# Mutating a nanobody against a HigA antidote protein

Our target is a bacterial addiction module antidote protein of the HigA family.

Target sequence: MEKLRNITPGEILLEEFLIPLEISQYRLSKDLEIPQTRVSEIIKGNRRISADTAVRLSAYFGNSAKFWLGLQDDYDIENEMSEKSNEVKRIIRIRKVKEKIKTANDEIF

Starting nanobody, numbered sequentially rather than by an antibody scheme: QLQLVESGGGLVQAGGSMRLSCAASRNVERYYVGWHRQAPGKQRELVAKILFRTTKYADSVKGRFTISRDNTKNTVYLQMNSLKVEDTAVYYCAARDFQTSETYWGQGTQVTVSS

Structure prediction before any mutation:
Amino acid sequence: MEKLRNITPGEILLEEFLIPLEISQYRLSKDLEIPQTRVSEIIKGNRRISADTAVRLSAYFGNSAKFWLGLQDDYDIENEMSEKSNEVKRIIRIRKVKEKIKTANDEIF
Amino acid sequence: QLQLVESGGGLVQAGGSMRLSCAASRNVERYYVGWHRQAPGKQRELVAKILFRTTKYADSVKGRFTISRDNTKNTVYLQMNSLKVEDTAVYYCAARDFQTSETYWGQGTQVTVSS
Repeated sequence: MEKLRNITPGEILLEEFLIPLEISQYRLSKDLEIPQTRVSEIIKGNRRISADTAVRLSAYFGNSAKFWLGLQDDYDIENEMSEKSNEVKRIIRIRKVKEKIKTANDEIF
Repeated sequence: QLQLVESGGGLVQAGGSMRLSCAASRNVERYYVGWHRQAPGKQRELVAKILFRTTKYADSVKGRFTISRDNTKNTVYLQMNSLKVEDTAVYYCAARDFQTSETYWGQGTQVTVSS
């Protein structure tokens, strides 16, 4: 089993919206006019919340699309940082080398 | 500019209980707040996380640890029950804003579980 991961956007949708409001996944899919499989896959953490889904969710619950997209973006960023730590470190080294060259040039005069 | 201060650590016998507190300098309702721990010579690991009322736990602590928050006090708690020697570590509170992905850390509190 892998290390503990972030709470997914689907977990927030389920635990903070659907369960307290007594809305089934089926009713949500009908009201949002999206496939039930999209709803279930989002809840299970197997599908991202797209901008299309975020707009539909925000219209339905009365919050912002950026609430849903922010949850999704943060989740995706954390996963990428975990998976690509070596690549990110290499890119950071490149930037630091360029910053050192720029600082040296600025100090000539 | 979010400041986090951990408290409640100390020495406890195996099988005992302890509650850690993470006091924030302002409201953290919209932040992921997590407890991490680092034992000597080991990598830091996330043990519990909360956003709003939704929680997640590492398998090693599930059923023994409970994370909770009191938004009126800007404080997040970690209730640790049935403590084991393996739970000995420095425990850190961290908060991350899911809109900006900025992360803030406390300075840590030592938990030592003796057999």

Every structure and binding change we discuss is a computed prediction, not an experimental observation.

## R30→E and K56→R

We begin with R30→E in CDR1 and K56→R in CDR2. R30 has no lasting contact, while K56 touches target L4 and I7 and forms a salt bridge with E11. For this mutant, we'd expect stronger binding than for our first template, the starting nanobody.

E30 hydrogen-bonds to target N63 and touches F67, and R56 keeps target I7 and E11. The new CDR1 contacts may help, but we can't separate the mutations. Both enter the template.

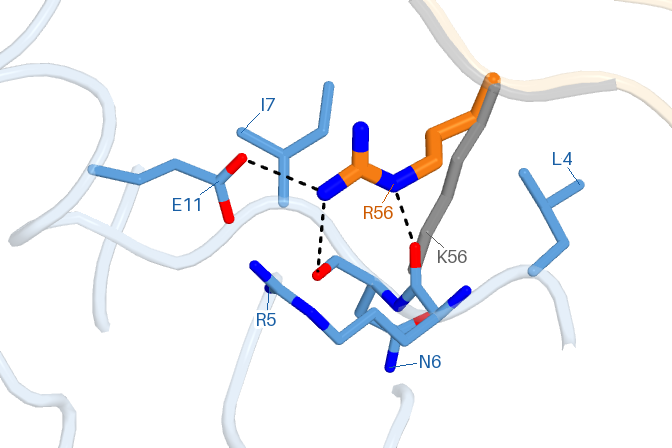
K56→R near target L4, R5, N6, I7 and E11, with the old binder overlaid on the new pose (old side chain gray, new orange, target residues blue). Each close-up shows one of several predicted models, with close polar atoms joined by dashes; the text counts only contacts that most of the models share.

## A58→I and R96→H

Next come A58→I in CDR2 and R96→H in CDR3. A58 only grazes target L4, and R96 forms a salt bridge with target D74. Against the target, this mutant is predicted to perform better than the template.

I58 rests against target E2 and L4, while H96 hydrogen-bonds to target D74. Binder S60 also gains a hydrogen bond to target E2. Isoleucine plausibly fills space that alanine leaves empty, though either mutation could be responsible. We carry both forward.

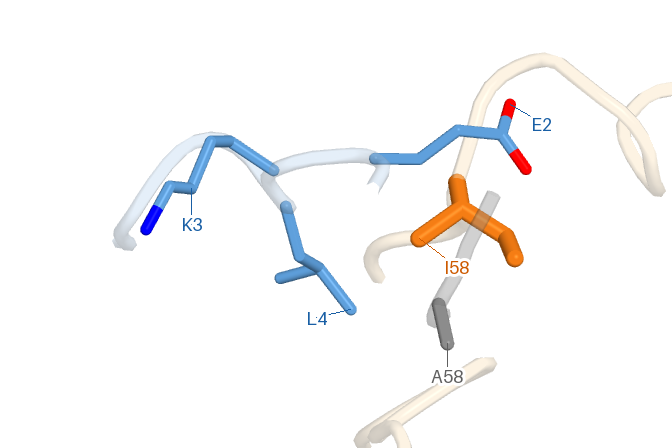
A58→I beside target E2, K3 and L4.

## Y57→P and I58→V

Now take Y57→P and I58→V in CDR2. Y57 just brushes target L4, whereas I58 meets both E2 and L4. Their predicted effect is to reduce binding, so the template stays.

P57 and V58 scarcely reach target L4. Valine, one carbon smaller, may be too short here, although proline could also strain the backbone.

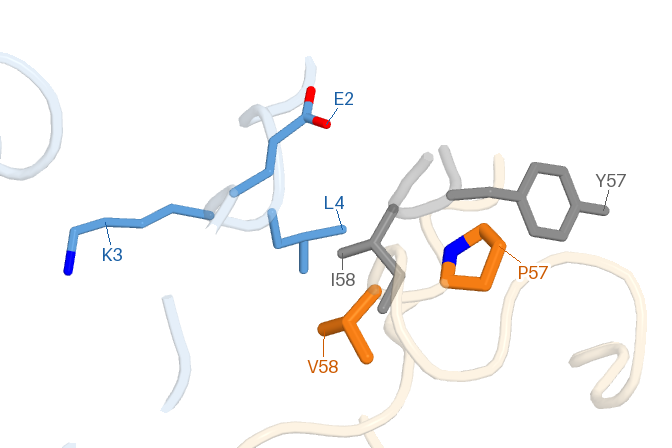
Y57→P and I58→V beside target E2, K3 and L4.

## H96→S

H96→S replaces the histidine that hydrogen-bonds to target D74. For binding, this mutation is predicted to be harmful, and we keep histidine.

S96 touches target F109 but loses the hydrogen bond. Serine can donate one too, so the likely problem is reach.

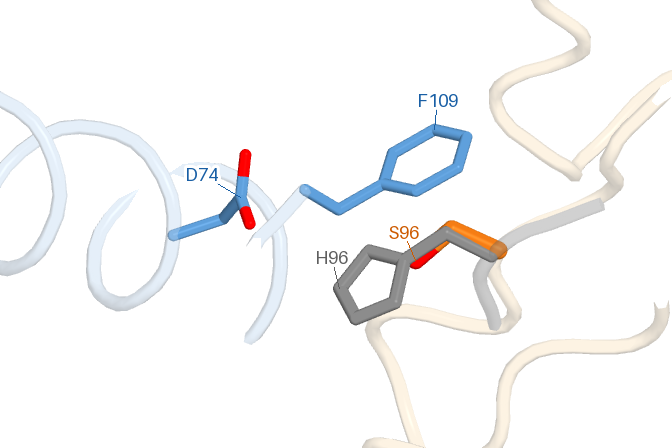
H96→S with target D74 and F109.

## L51→A

L51→A changes a CDR2 leucine that lies against target I12, on a helix. We'd expect this mutant to bind more weakly than the template, which keeps leucine.

A51 makes only glancing contact with target I7, I12 and E16, and nearby binder residues F52 and T54 lose contacts too. Leucine probably supplies hydrophobic bulk that also helps seat the loop.

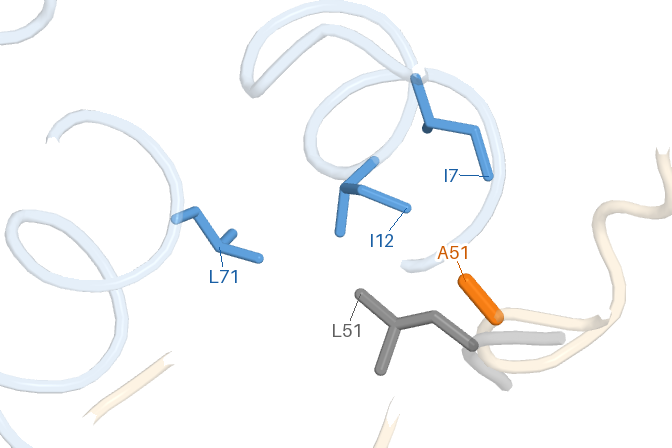
L51→A among target I7, I12 and L71.

## T54→R

In the same loop we have T54→R. The threonine touches target I7 and I12 and hydrogen-bonds to E16 through both backbone and side chain. In the prediction, this mutant performs worse than the template, and we set it aside.

R54 forms salt bridges with target E11 and E16, but both hydrogen bonds disappear. Opposite charges on a long, flexible side chain apparently don't make up for that close polar fit.

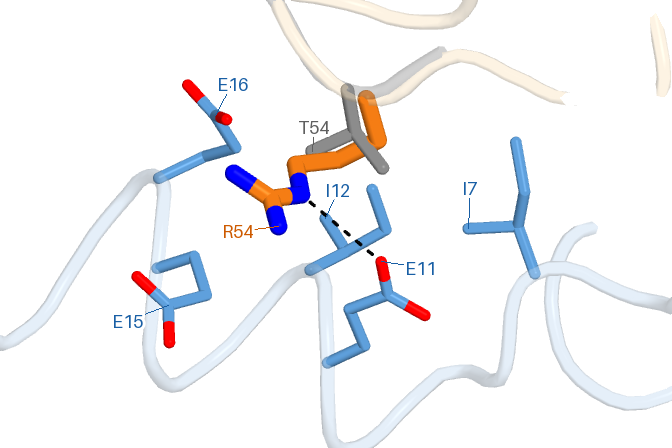
T54→R with target I7, E11, I12, E15 and E16.

## E30→R and I58→A

E30→R and I58→A restore two starting residues. In the template, E30 touches target F67, and I58 touches target E2 and L4. What this does to predicted binding is reduce it sharply, so neither is kept.

R30 finds no stable partner, and A58 hardly reaches target L4. Loosening two separate patches could explain the large drop, but we can't apportion it.

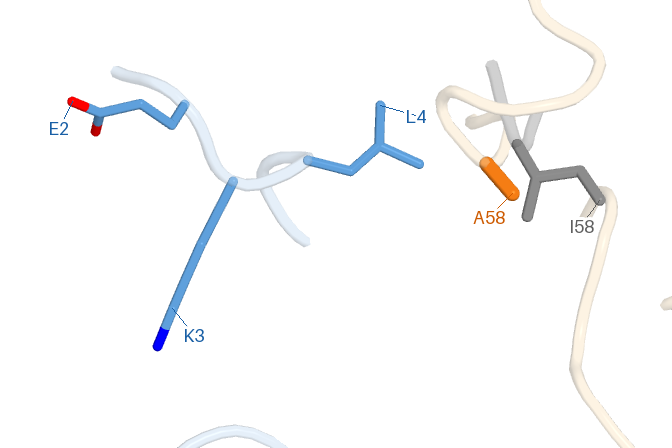
I58→A beside target E2, K3 and L4.

## R53→K and Q99→D

Here we pair R53→K in CDR2 with Q99→D in CDR3. R53 has a backbone hydrogen bond and a salt bridge to target E16. Q99 hydrogen-bonds to target S64 and touches K66 and F67. For predicted binding, the pair is inconsequential, and the template stands.

Both hydrogen bonds survive while those other contacts go, and binder H36 picks up target I108. Either the lost contacts matter little, or the gains offset them.

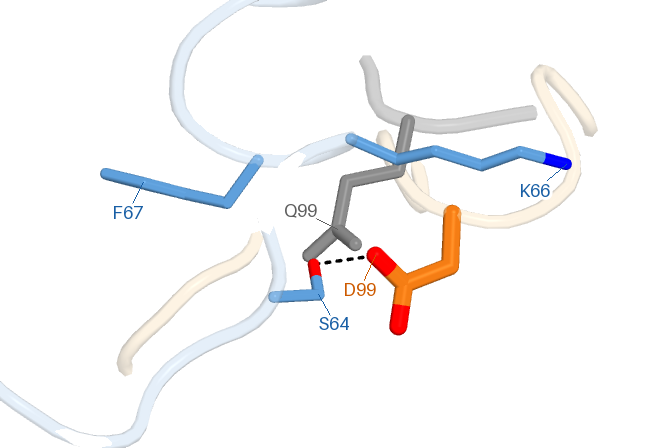
Q99→D near target S64, K66 and F67, with the old binder overlaid on the new pose.

## R56→E and F98→K

Consider R56→E and F98→K. R56 runs along target L4, R5 and I7 and pairs with E11. F98, in CDR3, covers target F67, G70, L71 and D74. We'd expect weaker binding than the template's, so we adopt neither.

E56 gains a salt bridge to target R5 but faces the like-charged E11. K98 pairs with target D74 but loses F67. Repulsion, lost aromatic packing or both may outweigh the new salt bridges.

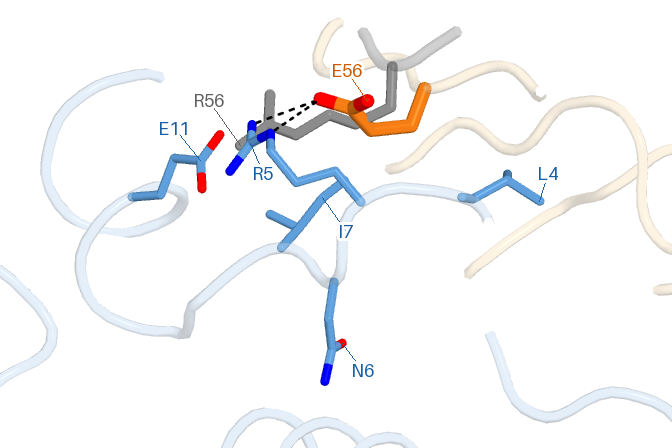
R56→E with target L4, R5, N6, I7 and E11.

## L51→Y and H96→R

L51→Y and H96→R alter the leucine on target I12 and the histidine bonded to target D74. This mutant is computed to perform far worse than the template and is dropped.

Y51 reaches target I12 and L71, and R96 forms salt bridges with target D74 and E78. However, binder F52 loses target I12 and F17. Perhaps the larger tyrosine displaces its neighbor, though arginine may share the blame.

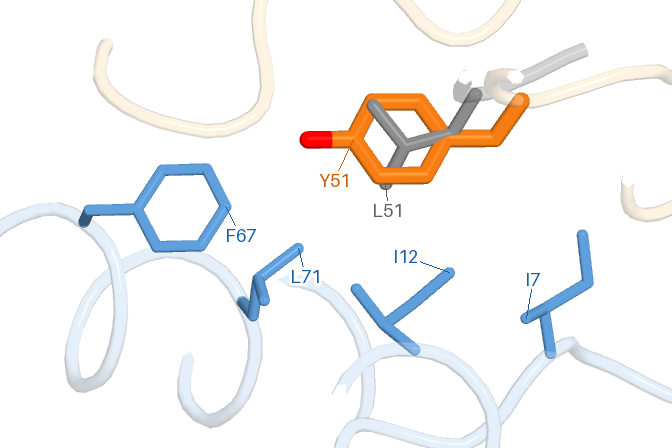
L51→Y among target I7, I12, F67 and L71.

## Y32→L and T54→I

Now we combine Y32→L in CDR1 with T54→I. Y32 touches target L71, while T54 meets target I7 and I12 and hydrogen-bonds to E16. The modelled effect on binding is essentially nothing, and the template is unchanged.

L32 contacts target F109. I54 lies against target I7, E11, I12 and E16, but without threonine's hydrogen bonds. The mutations might each be neutral, or they might cancel.

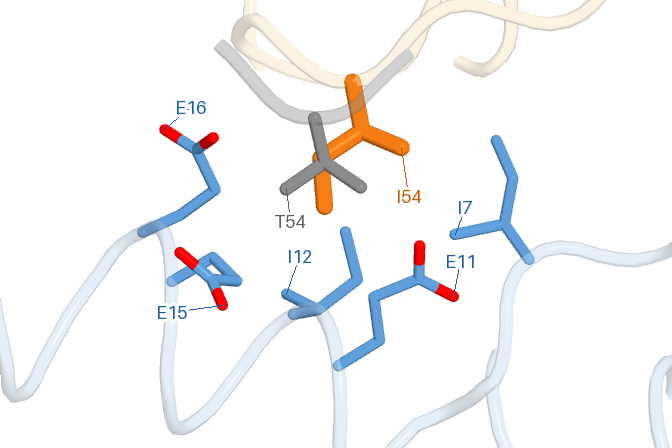
T54→I with target I7, E11, I12, E15 and E16.

## Y32→L

Here is Y32→L alone, again replacing the tyrosine on target L71. For binding, it is predicted to be beneficial, and it joins the template.

L32 meets target F109, a suitable hydrophobic partner, and binder E30 regains its hydrogen bond to target N63. The smaller side chain may let CDR1 settle more closely. This also suggests that T54→I cancels the benefit in the previous mutant.

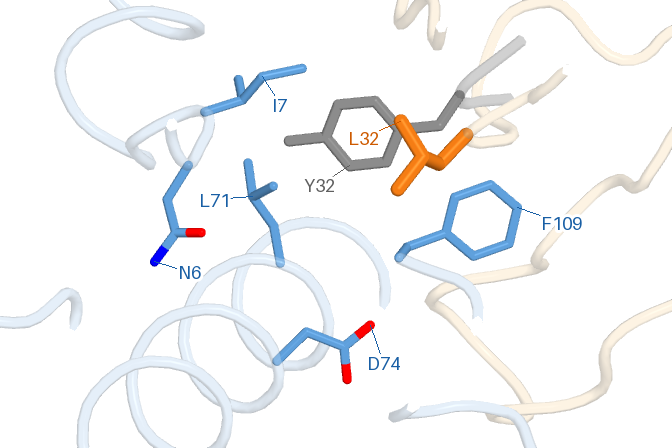
Y32→L among target N6, I7, L71, D74 and F109.

## F98→W and S101→K

In CDR3 we have F98→W and S101→K. F98 covers the target helix at F67, G70, L71 and D74, while S101 merely skims target D74. We'd expect much weaker binding than the template's, so both are discarded.

W98 touches the same residues as phenylalanine, K101 makes only marginal contact, and binder Q99 loses target F67. Crowding is possible, but these contacts don't explain so large a drop.

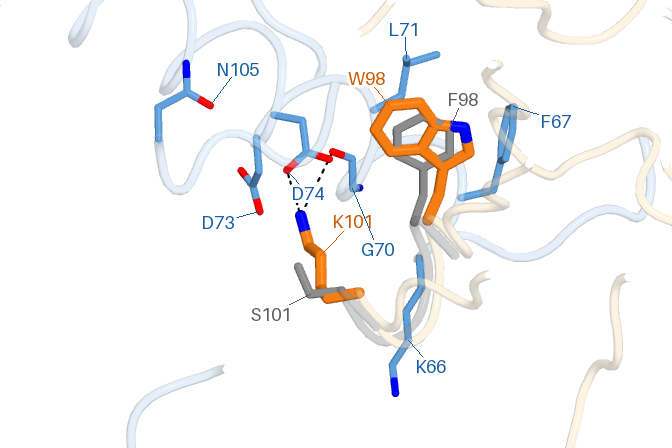
F98→W and S101→K near target K66, F67, G70, L71, D73 and D74.

## E102→N

E102→N removes a charge from a CDR3 residue with no persistent target contact. The mutant is predicted to perform on par with the template, which we retain.

N102 finds no partner either, so this position probably contributes little to the interface.

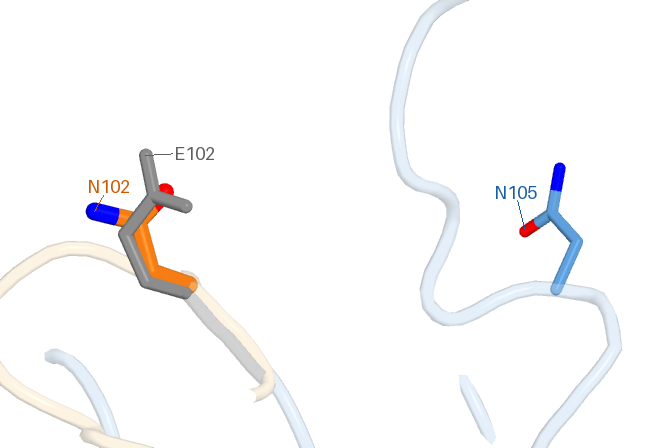
E102→N with target N105.

## L32→Y and F52→R

Next are L32→Y and F52→R. L32 touches target F109, and F52, in CDR2, nestles among target I12, E16, F17 and F67. What the pair does to computed binding is reduce it greatly, and the template stays.

Y32 returns to target I7 and L71. R52 forms a salt bridge with target E16 but loses I12 and F67. We already know the predictions prefer leucine at 32, and putting a charge into a largely hydrophobic patch probably adds to the cost.

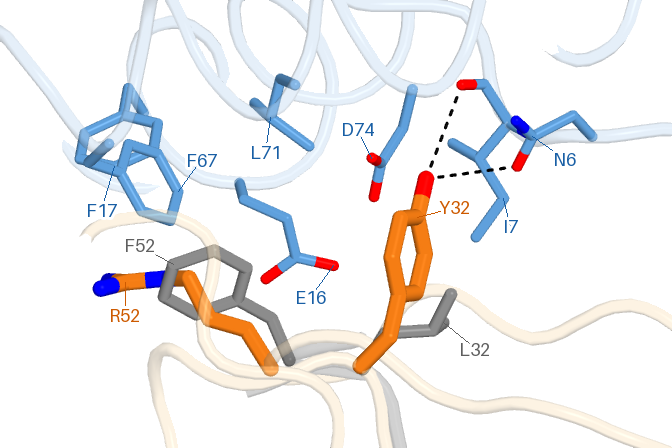
L32→Y and F52→R among target N6, I7, E16, F17, F67, L71 and D74.

## K49→F and H96→W

Now look at K49→F and H96→W. K49, in CDR2, touches target L4 and I7 and hydrogen-bonds to the backbone of F109. H96 bonds to target D74 and touches F109. For binding, the pair is predicted to be very harmful, and we keep neither.

F49 lies against target L4, R5 and I7, while W96 only grazes target R5 and D74. Both hydrogen bonds are gone, which suggests that aromatic bulk is a poor substitute for these polar contacts.

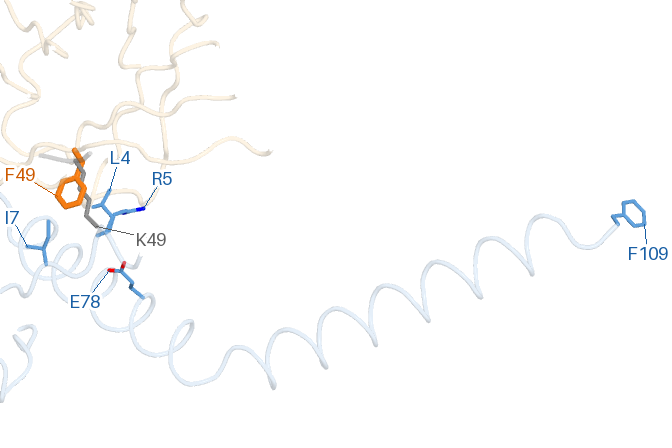
K49→F with target L4, R5, I7, E78 and F109.

## L51→E and T103→V

L51→E and T103→V change the leucine on target I12 and a CDR3 threonine on target I108. We'd expect this mutant to bind far more weakly than the template, so it isn't carried forward.

It can't be placed reliably on the target, leaving us no new contacts to read. A carboxylate at a hydrophobic site is a plausible cause, but T103→V is untested alone.

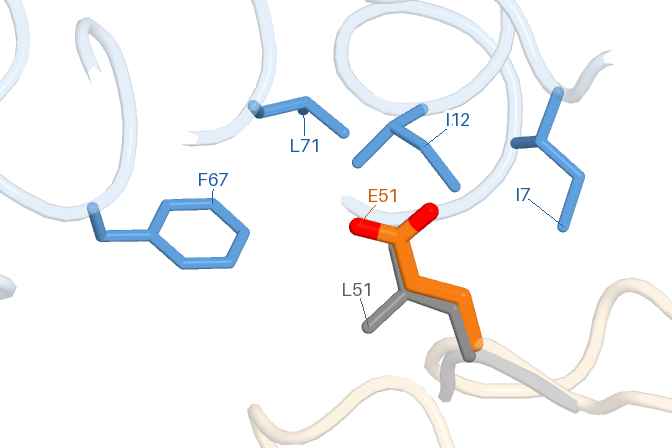
L51→E near target I7, I12, F67 and L71, with the mutant overlaid on the template's pose.

## What this target wants from a binder

Our best design carries R30→E, Y32→L, K56→R, A58→I and R96→H. It is predicted to bind far better than the starting nanobody, with a confidently modelled interface.

Final sequence: QLQLVESGGGLVQAGGSMRLSCAASRNVEEYLVGWHRQAPGKQRELVAKILFRTTRYIDSVKGRFTISRDNTKNTVYLQMNSLKVEDTAVYYCAAHDFQTSETYWGQGTQVTVSS

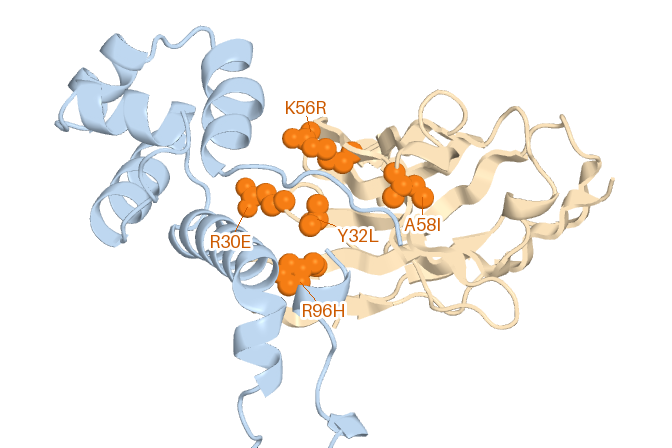
The final complex, with the target pale blue, the binder pale orange and side chains that differ from the start as orange spheres.

The predictions favor hydrophobic side chains of a fitting size: binder L51 on target I12, F52 among target I12, F17 and F67, and F98 along the target helix from F67 to D74. They also favor leucine at 32 against target F109 and, with less direct evidence, isoleucine at 58 against target E2 and L4.

Around these, they favor well-placed polar groups, most clearly binder T54 bonding to target E16 and H96 to target D74. Paired mutations also support E30 near target N63, K49 at the backbone of target F109, and a positive residue at 56 facing target E11. Binder positions 53, 99 and 102 appear more tolerant.

The predictions argue against shrinking binder positions 51, 58 or 96, putting charges at 51, 52 or 98, and introducing larger aromatics at 49, 51, 96 or 98, though much of that evidence comes from pairs. Above all, they discourage trading close packing or an existing hydrogen bond for a new salt bridge.